Here is our target, a biotin carboxylase N-terminal domain-containing protein from Enterobacteriaceae: MKFSKILVANRGEIAVRVMQTAKAMGYQTVAVYSDADRNARHVQEADEAVYIGASKVSESYLSIAKIIEACKKTGADAVHPGYGFLSENTVFAQACIANQITFI

And here is the antibody Fv we started from: VH: EVQLVESGGGLVKPGGSLRLSCAASGFTFSKYRMSWVRQTPEKRLEWVATIFNVGGRAYFPDSVQGRFTISRDNAKNSLYLQMNSLRAEDTAVYYCARNYTGIASSAFDSWGQGTTVTVSS VL: DIVMTQTPLSLSVTPGQPASISCKSSQSVLFLGEYDDLNWYLQKPGQSPQLLIYLASKRASGVPDRFSGSGSGTDFTLKISRVEAEDVGVYYCLQTRSLRQTFGGGTKVEIK

Folding the sequences together gives this model.
């Protein structure tokens, strides 16, 4: 089963690097961002972007529910968590599977 | 300048089929989610289909689910609506609409002129 | 589906006077706890709908500042500070919180 749109659940240089690889492989990209990252490079370079909340990571990048809803809103069928944040979170990986979103 | 031009409307009997087309220009079509919105004779607006820009995934309200199909050809900048098993209540002006894909909003930010579909005996 | 209820069904307004239109949703349209996915459209006579307001309160490009949107959660208002002849038409709210997007029933604004 192939996916076509990847939401990058991270920020900064991590997200930019993941997006550059994803674009080179022919995928559409979705950025997420908090208040602190509104004008960040990864937001400007993505094909779409979704605001996910306050600067505090627990209210944004670490919120499984917000990331899943961002996937639904944009039609992303895969999530790349990058490094850190939710990348090692098994509850997040299981939530992605339950919502038919490929966890990369 | 964004332009969306619908075609393919007409008079059709109940149970019949009709295919609508929308020609898009003035923007990068493949980056935008696209939709069809209809306006009934009573001037009610109803969303009837959305297709994402890639992956071919589409969404419909219950009123047309299973009867309508939406497709797009990004190389031809074209959006299509195949309408089957048409009913009198499908009588409406059908608009091609572009969904905003910027920050946070999914509003319909550009609309075509509409094409009229009349379902009548 | 989220039901959108507009009031009043019609307004007759003297030019230069304010107008106010209400839109109420059956469920909160607040996305992610951060922004209200509520939009306002105007359909002038003989034209297609045009976007006026998105995210409850943000004016679309080219929309005069006499139009303003407010409200949150389930209760929203569109205000026209001074109605002009070009503002005649039918106004619709639209929620885009859900992929199953739904319009209000419309409010006709006429000049007295």
């Amino acid at each position: 089963m192939k996916f076509s749109k990847i939401l990058v659940a991270n920020r900064g240089e991590i997200a930019v690097r993941v997006m550059q690889t994803a674009k080179a492989m022919g995928y559409q990209t979705v950025a997420v961002y908090s208040d602190a990252d509104r004008n960040a490079r990864h937001v400007q370079e993505a094909d779409e972007a979704v605001y996910i909340g306050a600067s505090k990571v627990s209210e944004s990048y670490l919120s499984i529910a917000k990331i899943i809803e961002a996937c639904k809103k944009t039609g992303a069928d895969a999530v790349h968590p990058g490094y850190g944040f939710l990348s090692e979170n098994t509850v997040f990986a299981q939530a992605c599977i339950a919502n038919q979103i490929t966890f990369i | 300048e964004v332009q969306l031009v619908e075609s393919g409307g007409g008079l059709v009997k109940p149970g019949g089929s009709l295919r609508l087309s929308c020609a898009a220009s003035g923007f990068t079509f493949s980056k935008y989610r696209m939709s069809w919105v209809r306006q009934t004779p009573e001037k009610r607006l109803e969303w009837v289909a959305t297709i994402f820009n890639v992956g071919g995934r589409a969404y419909f309200p219950d009123s047309v689910q299973g009867r309508f199909t939406i497709s797009r050809d990004n190389a031809k900048n074209s959006l299509y609506l195949q309408m089957n098993s048409l009913r009198a209540e499908d009588t409406a002006v059908y608009y091609c609409a572009r969904n905003y894909t910027g920050i946070a909003s999914s509003a319909f930010d550009s609309w075509g002129q509409g094409t009229t579909v009349t379902v009548s005996s | 589906d989220i039901v959108m209820t507009q009031t009043p069904l019609s307004l007759s307004v003297t030019p230069g006077q304010p107008a106010s239109i209400s839109c109420k949703s059956s469920q909160s349209v607040l996305f992610l706890g951060e922004y209200d996915d509520l939009n306002w459209y105007l359909q002038k006579p003989g034209q297609s709908p045009q976007l006026l307001i998105y995210l409850a309160s943000k004016r679309a490009s080219g929309v005069p500042d006499r139009f303003s949107g407010s409200g949150s959660g389930t209760d929203f208002t569109l205000k026209i500070s001074r109605v002009e002849a070009e503002d005649v038409g039918v106004y619709y709210c639209l929620q885009t919180r859900s992929l199953r997007q739904t319009f209000g029933g419309g409010t006709k604004v006429e000049i007295k």

The site spanned a helix bearing K66, E69 and K73, the turn after it at T74 and G75, and strands bearing K5, Q28 and Y51. I'll number each chain sequentially and mark binder residues VH or VL; unmarked residues belong to the target. Every structure and every change in binding was computed, and none was measured. A script chose the mutations, and each design was compared with the best so far, the parent sequence.

## Design 1

Under VH S106E + VL Y35F, predicted affinity moved sharply downward. VH S106, in CDR-H3, had only grazed K73, while VL Y35, in CDR-L1, had rested against Y51. You might expect a glutamate to welcome a nearby lysine, but VL D37 already paired with K73, and a second acid may have crowded it. With no reliable pose for the variant, that remained a guess.

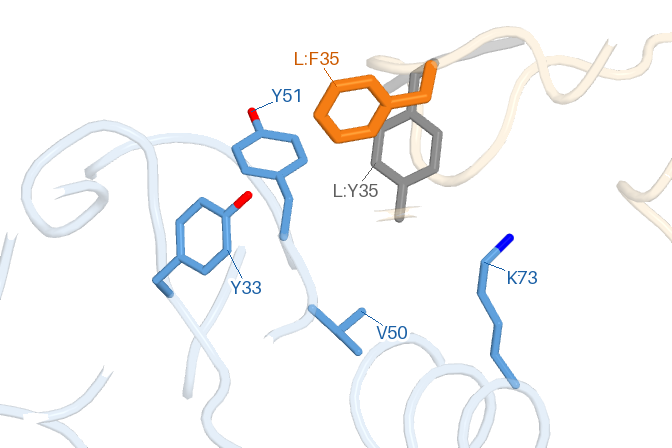
VL Y35F near Y33, V50, Y51 and K73, with the old side chain in gray, the new one in orange and target residues in blue. In every panel, a dashed line is a polar contact in that particular model; the discussion ignores those that don't recur across predictions.

## Design 2

Consider VH F52Y + VL Y35L, which tended to leave predicted binding alone. In CDR-H2, the tyrosine lay on T74 and G75 as the phenylalanine had, and added a hydrogen bond to the K72 backbone. The leucine lost hold of Y51, and VL E34 traded its salt bridge with K66 for one with R38. Gains and losses may have cancelled, and the parent sequence stayed.

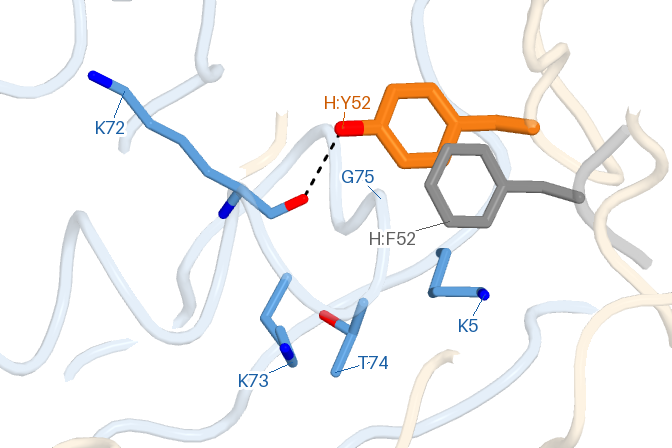
VH F52Y near K72, K73, T74 and G75.

## Design 3

For the binder carrying VL F31V + L32M, predicted association was strongly disfavored relative to the parent sequence. These CDR-L1 neighbors had covered the helix, VL F31 against E69 and K73, and VL L32 against I52, K66 and E69. Long charged side chains have greasy stems that a ring or a leucine can lie on. A short valine and a flexible methionine perhaps covered them less well, though no dependable pose emerged.

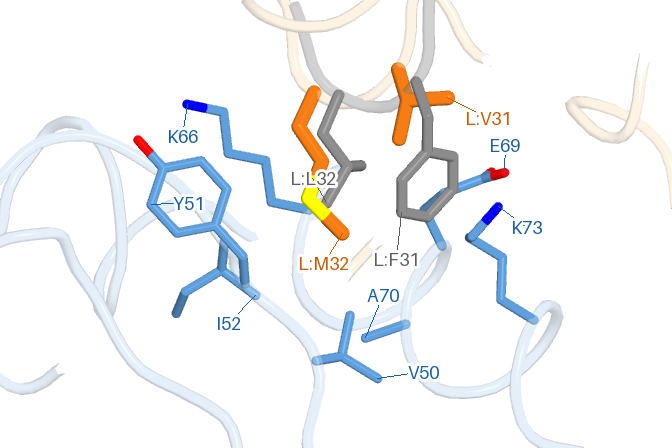
VL F31V + L32M near I52, K66, E69 and K73.

## Design 4

Under VH R33S + N53H, modelled affinity fell steeply. VH R33, in CDR-H1, had hydrogen-bonded to the K73 backbone, and VH N53, in CDR-H2, to K5 and Q28. Serine probably lacked the reach, and histidine presents its donors and acceptors differently from an amide. The complex could not be placed with confidence, and either mutation could have been responsible.

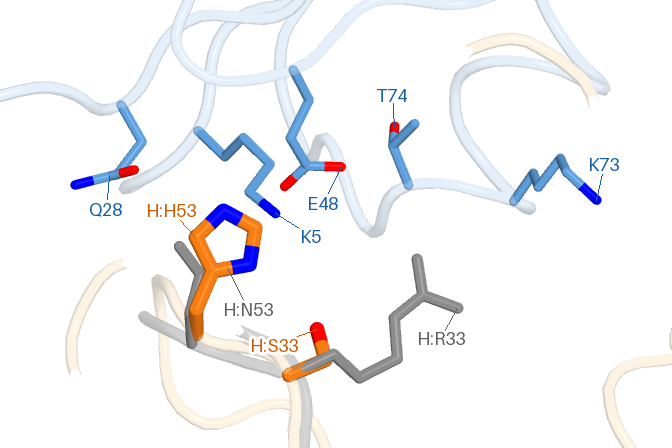
VH R33S + N53H overlaid on the parent pose, near K5, Q28 and K73.

## Design 5

Consider VH R57W + VL D37I, which greatly worsened predicted binding. VH R57 had leaned on G75 and hydrogen-bonded to its backbone, and VL D37 had formed the salt bridge with K73. The new pose was uncertain, but isoleucine cannot compensate a lysine's charge, and a bulky tryptophan may have suited the turn poorly.

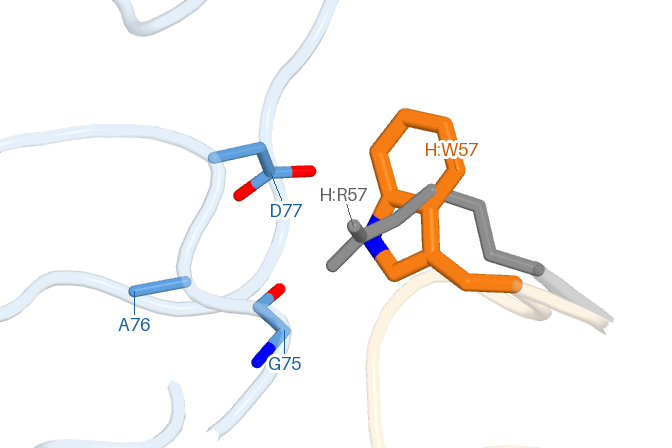
VH R57W overlaid on the parent pose, near G75, A76 and D77.

## Design 6

With VH K31N + F52Q, computed association was heavily disfavored. VH K31 had only skirted D47, while VH F52 had laid its ring over T74 and G75. Glycine leaves the backbone exposed to a flat ring, and a polar glutamine was plausibly a poor substitute. Losing a positive charge near D47 might also have mattered; no firm pose settled the question.

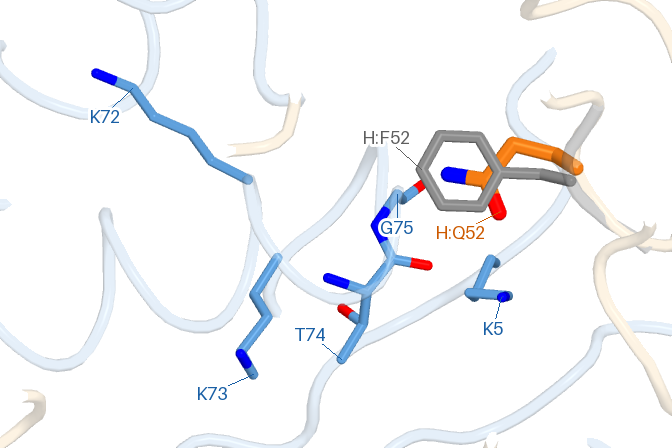
VH F52Q overlaid on the parent pose, near K73, T74 and G75.

## Design 7

Under VH F52L + G55L, expected affinity dropped a long way. Leucine kept VH position 52 hydrophobic but gave up the flat face on T74 and G75. VH G55 had just brushed S4, and may have mattered more for the shape of CDR-H2, since glycine permits turns that other residues resist. Again, there was no trustworthy pose.

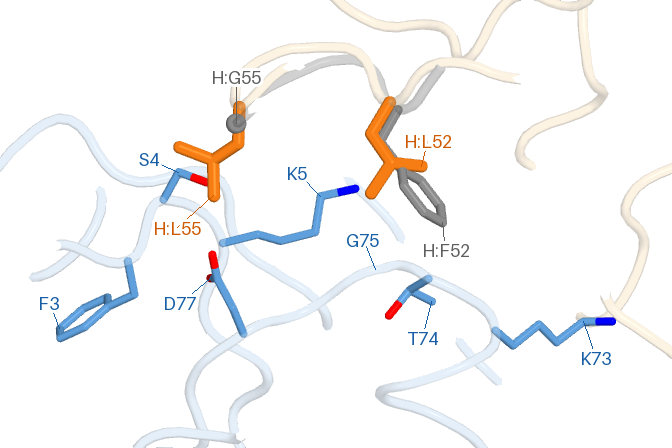
VH F52L + G55L overlaid on the parent pose, near S4, T74 and G75.

## Design 8

Consider VH F52L + I103F, which also left predicted binding much worse. This time the loss of the ring over T74 and G75 came with a larger side chain in CDR-H3, where VH I103 had touched Y33. The binding mode was unresolved. A second decline with VH F52L cast suspicion on it, without isolating it.

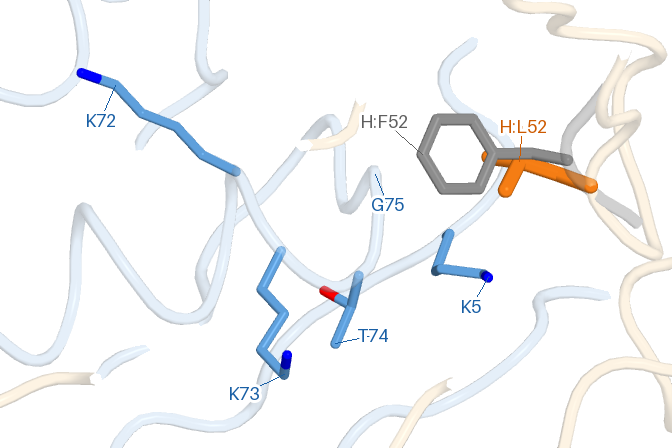
VH F52L near K73, T74 and G75.

## Design 9

For VH T101Y + VL Y35M, modelled association was disfavored relative to the parent sequence. VH T101 had made only glancing contact with E48, and VL Y35 had sat against Y51. Since design 2 had tolerated losing that tyrosine, the added bulk in CDR-H3 was a reasonable suspect, but the pose was too uncertain to say.

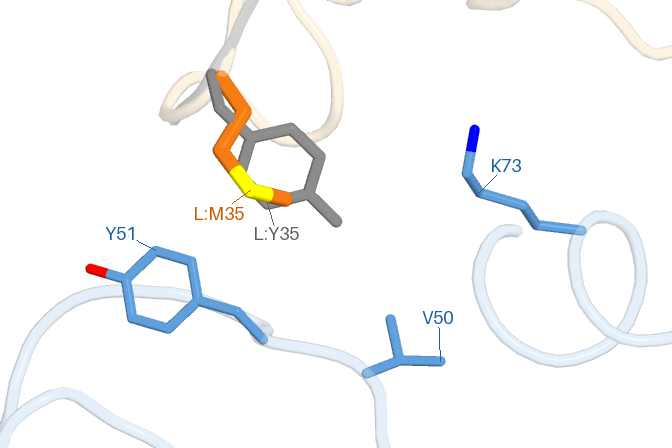
VL Y35M near V50, Y51 and K73.

## Design 10

Under VH G55A + G102V + VL L99Y, predicted affinity moved far downward. All had been at the fringe of contact: VH G55 by S4, VH G102 by A49, and VL L99, in CDR-L3, by K72 and K73. Those faint contacts did not explain the result, and the variant had no convincing pose. Alanine may have strained CDR-H2, or a branched valine CDR-H3.

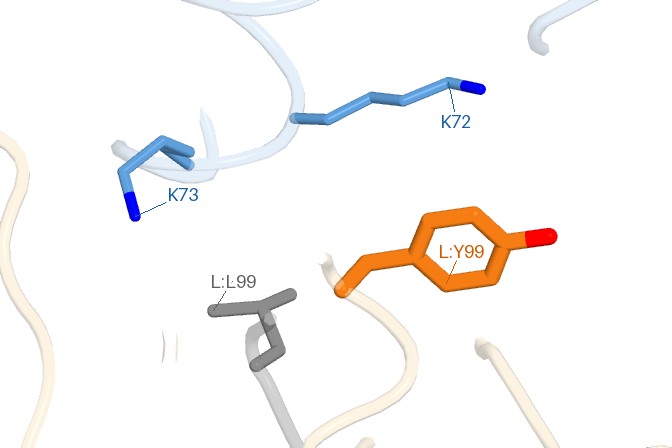
VL L99Y near K72 and K73.

## Design 11

Consider VH G55P + S106T + VL D37R, which severely weakened computed binding. Arginine put a positive charge where aspartate had paired with K73, so repulsion was a natural explanation. But proline also constrained the loop near S4, and threonine added a branch beside K73. Without a reliable pose, these effects could not be separated.

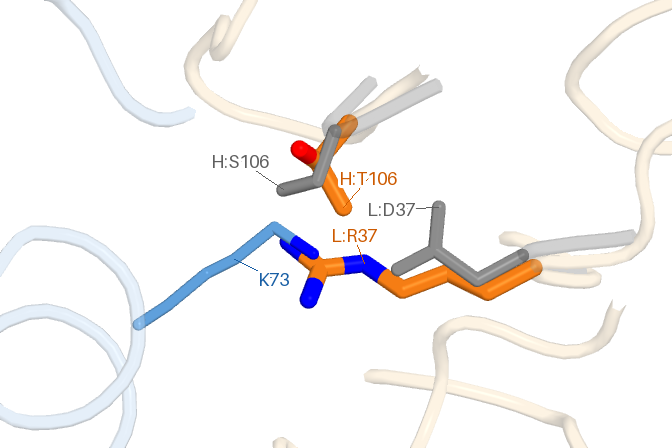
VH S106T + VL D37R overlaid on the parent pose, near K73.

## Design 12

For the binder carrying VH F52L + VL D37G, predicted association fell well below that of the parent sequence. This removed both the ring over T74 and G75 and the acid facing K73, and no clear pose remained. Because glycine adds neither bulk nor charge, the result fitted the idea that the original side chains had been doing useful work.

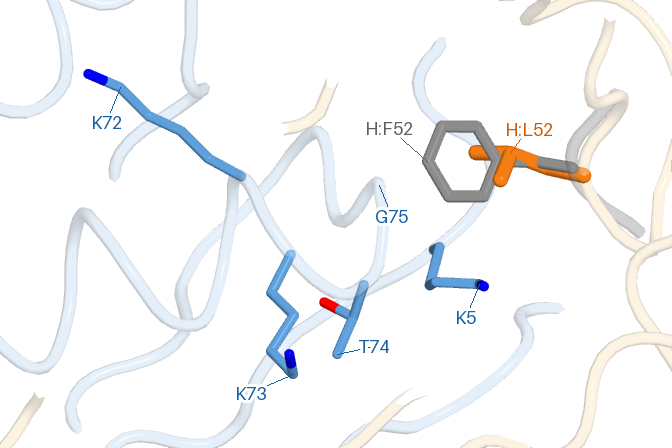
VH F52L overlaid on the parent pose, near K73, T74 and G75.

## Design 13

Under VH R33K + VL Y35E, predicted affinity moved upward. Lysine kept the arginine's hydrogen bond to the K73 backbone, and glutamate lay against Y51 as tyrosine had. The contacts therefore did not explain the gain, though an extra acid may have suited the lysine-rich helix nearby. Both mutations were carried into the new parent sequence.

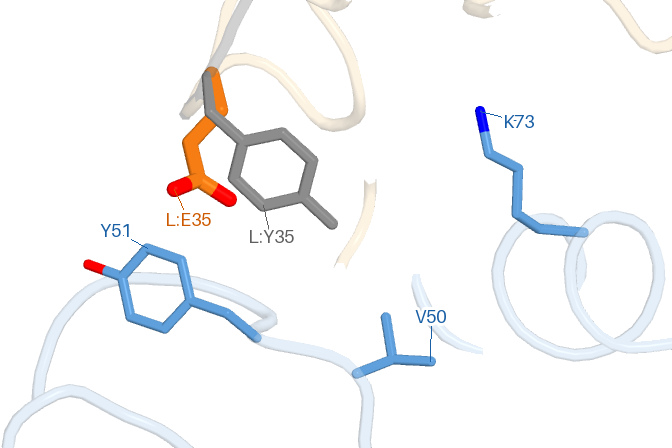
VL Y35E near V50, Y51 and K73.

## Design 14

Consider VH S106L + VL Q101L, which tended to improve modelled binding. Where serine had hardly reached K73, leucine packed against it, presumably along its hydrocarbon stem. VL position 101 had no lasting target contact before or after.

The surroundings shifted too. VH K33 left the K73 backbone for a salt bridge with E48, at the price of approaching the like-charged K5. VH R57 gained a hydrogen bond to the Q100 backbone, while VH V54 slipped off Q28 and VL L32 off I52. The new packing was a plausible contributor, and both mutations went forward.

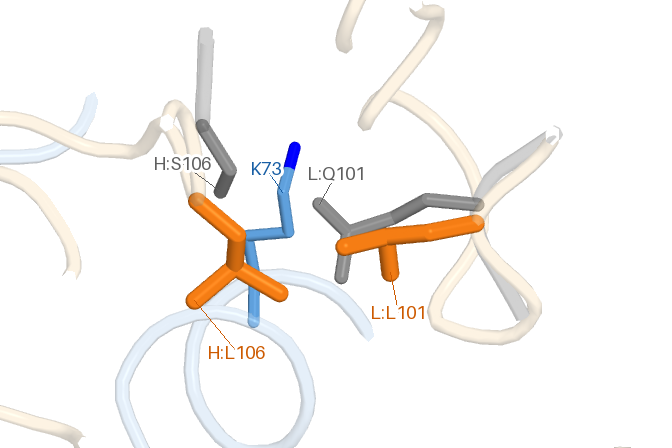
VH S106L + VL Q101L, shown with K73.

## Design 15

For VH Y100M + G102R + VL E34A, predicted association was favored over the parent sequence. VH G102 had merely skimmed D47, E48 and A49. The arginine packed against D47 and hydrogen-bonded to the backbones of A46 and D47, while its own backbone bonded with that of A49. Exposed carbonyls suit arginine's spread of donors, which may explain the gain.

VH position 100 stayed clear of the target. VL A34 kept the contact with Y51 but gave up the glutamate's bonds to Y33 and R38. Elsewhere, VH V54 regained Q28, VL L32 regained I52 and bonded to K66 through the backbone, and VL R97 lost its salt bridge with E69. All three mutations joined the parent sequence.

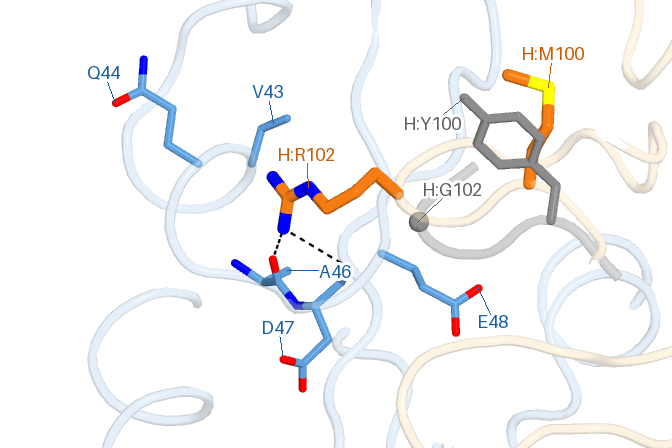
VH Y100M + G102R, shown with A46, D47 and E48.

## Design 16

Under VH R102K + VL L32Y + A34G, computed affinity moved sharply downward. The lysine kept the backbone pairing with A49 and the bond to A46, but left D47 for the backbones of V43 and Q44. The tyrosine hydrogen-bonded to E69 and touched Y51 instead of I52, while the glycine scarcely reached Y51. VH L106 came off K73, VH V54 off Q28 and VL E35 off Y51. New bonds, including the restored VL R97 salt bridge with E69, apparently could not repay the lost packing. The parent sequence stayed.

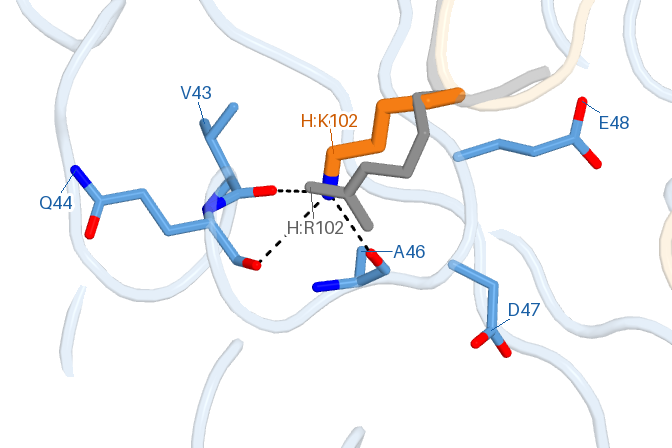
VH R102K near V43, Q44, A46 and D47.

## What the predictions favored

The best was design 15, carrying VH R33K + Y100M + G102R + S106L and VL E34A + Y35E + Q101L. It had a confidently modelled interface and was predicted to bind far better than the starting Fv.

Here is its sequence: VH: EVQLVESGGGLVKPGGSLRLSCAASGFTFSKYKMSWVRQTPEKRLEWVATIFNVGGRAYFPDSVQGRFTISRDNAKNSLYLQMNSLRAEDTAVYYCARNMTRIASLAFDSWGQGTTVTVSS VL: DIVMTQTPLSLSVTPGQPASISCKSSQSVLFLGAEDDLNWYLQKPGQSPQLLIYLASKRASGVPDRFSGSGSGTDFTLKISRVEAEDVGVYYCLQTRSLRLTFGGGTKVEIK

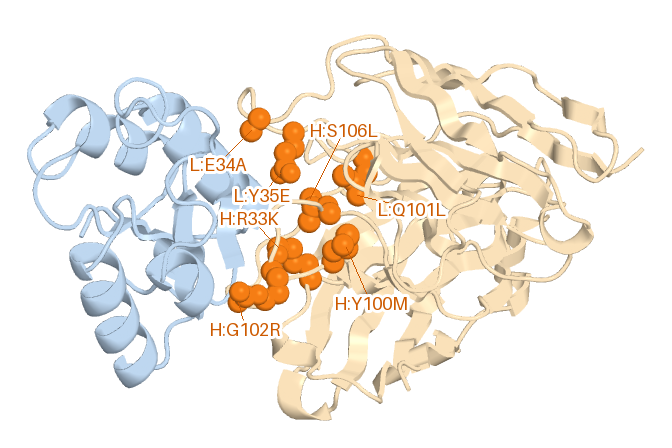
The whole final complex, with the target in pale blue, the binder in pale orange and side chains that differ from the start as orange spheres.

Mutations always came in groups, so take these as patterns. Above all, the predictions favored surrounding K73, with an acid at VL 37 for its charge and hydrophobic side chains at VL 31, VL 99 and VH 106 for packing. They favored an aromatic ring at VH 52 over T74 and G75, and leucine at VL 32 against I52, K66 and E69.

Along the strands, they favored asparagine at VH 53 for K5 and Q28, lysines at VH 31 and 33 for D47 and E48, and arginine at VH 102 for the backbone around A46 and D47. Alanine and glutamate at VL 34 and 35 sufficed against Y51.

What should you avoid? The predictions went against every design that removed the VH 52 ring, the VL 37 acid or the VH 55 glycine, and against the one that gained polar bonds while shedding packing.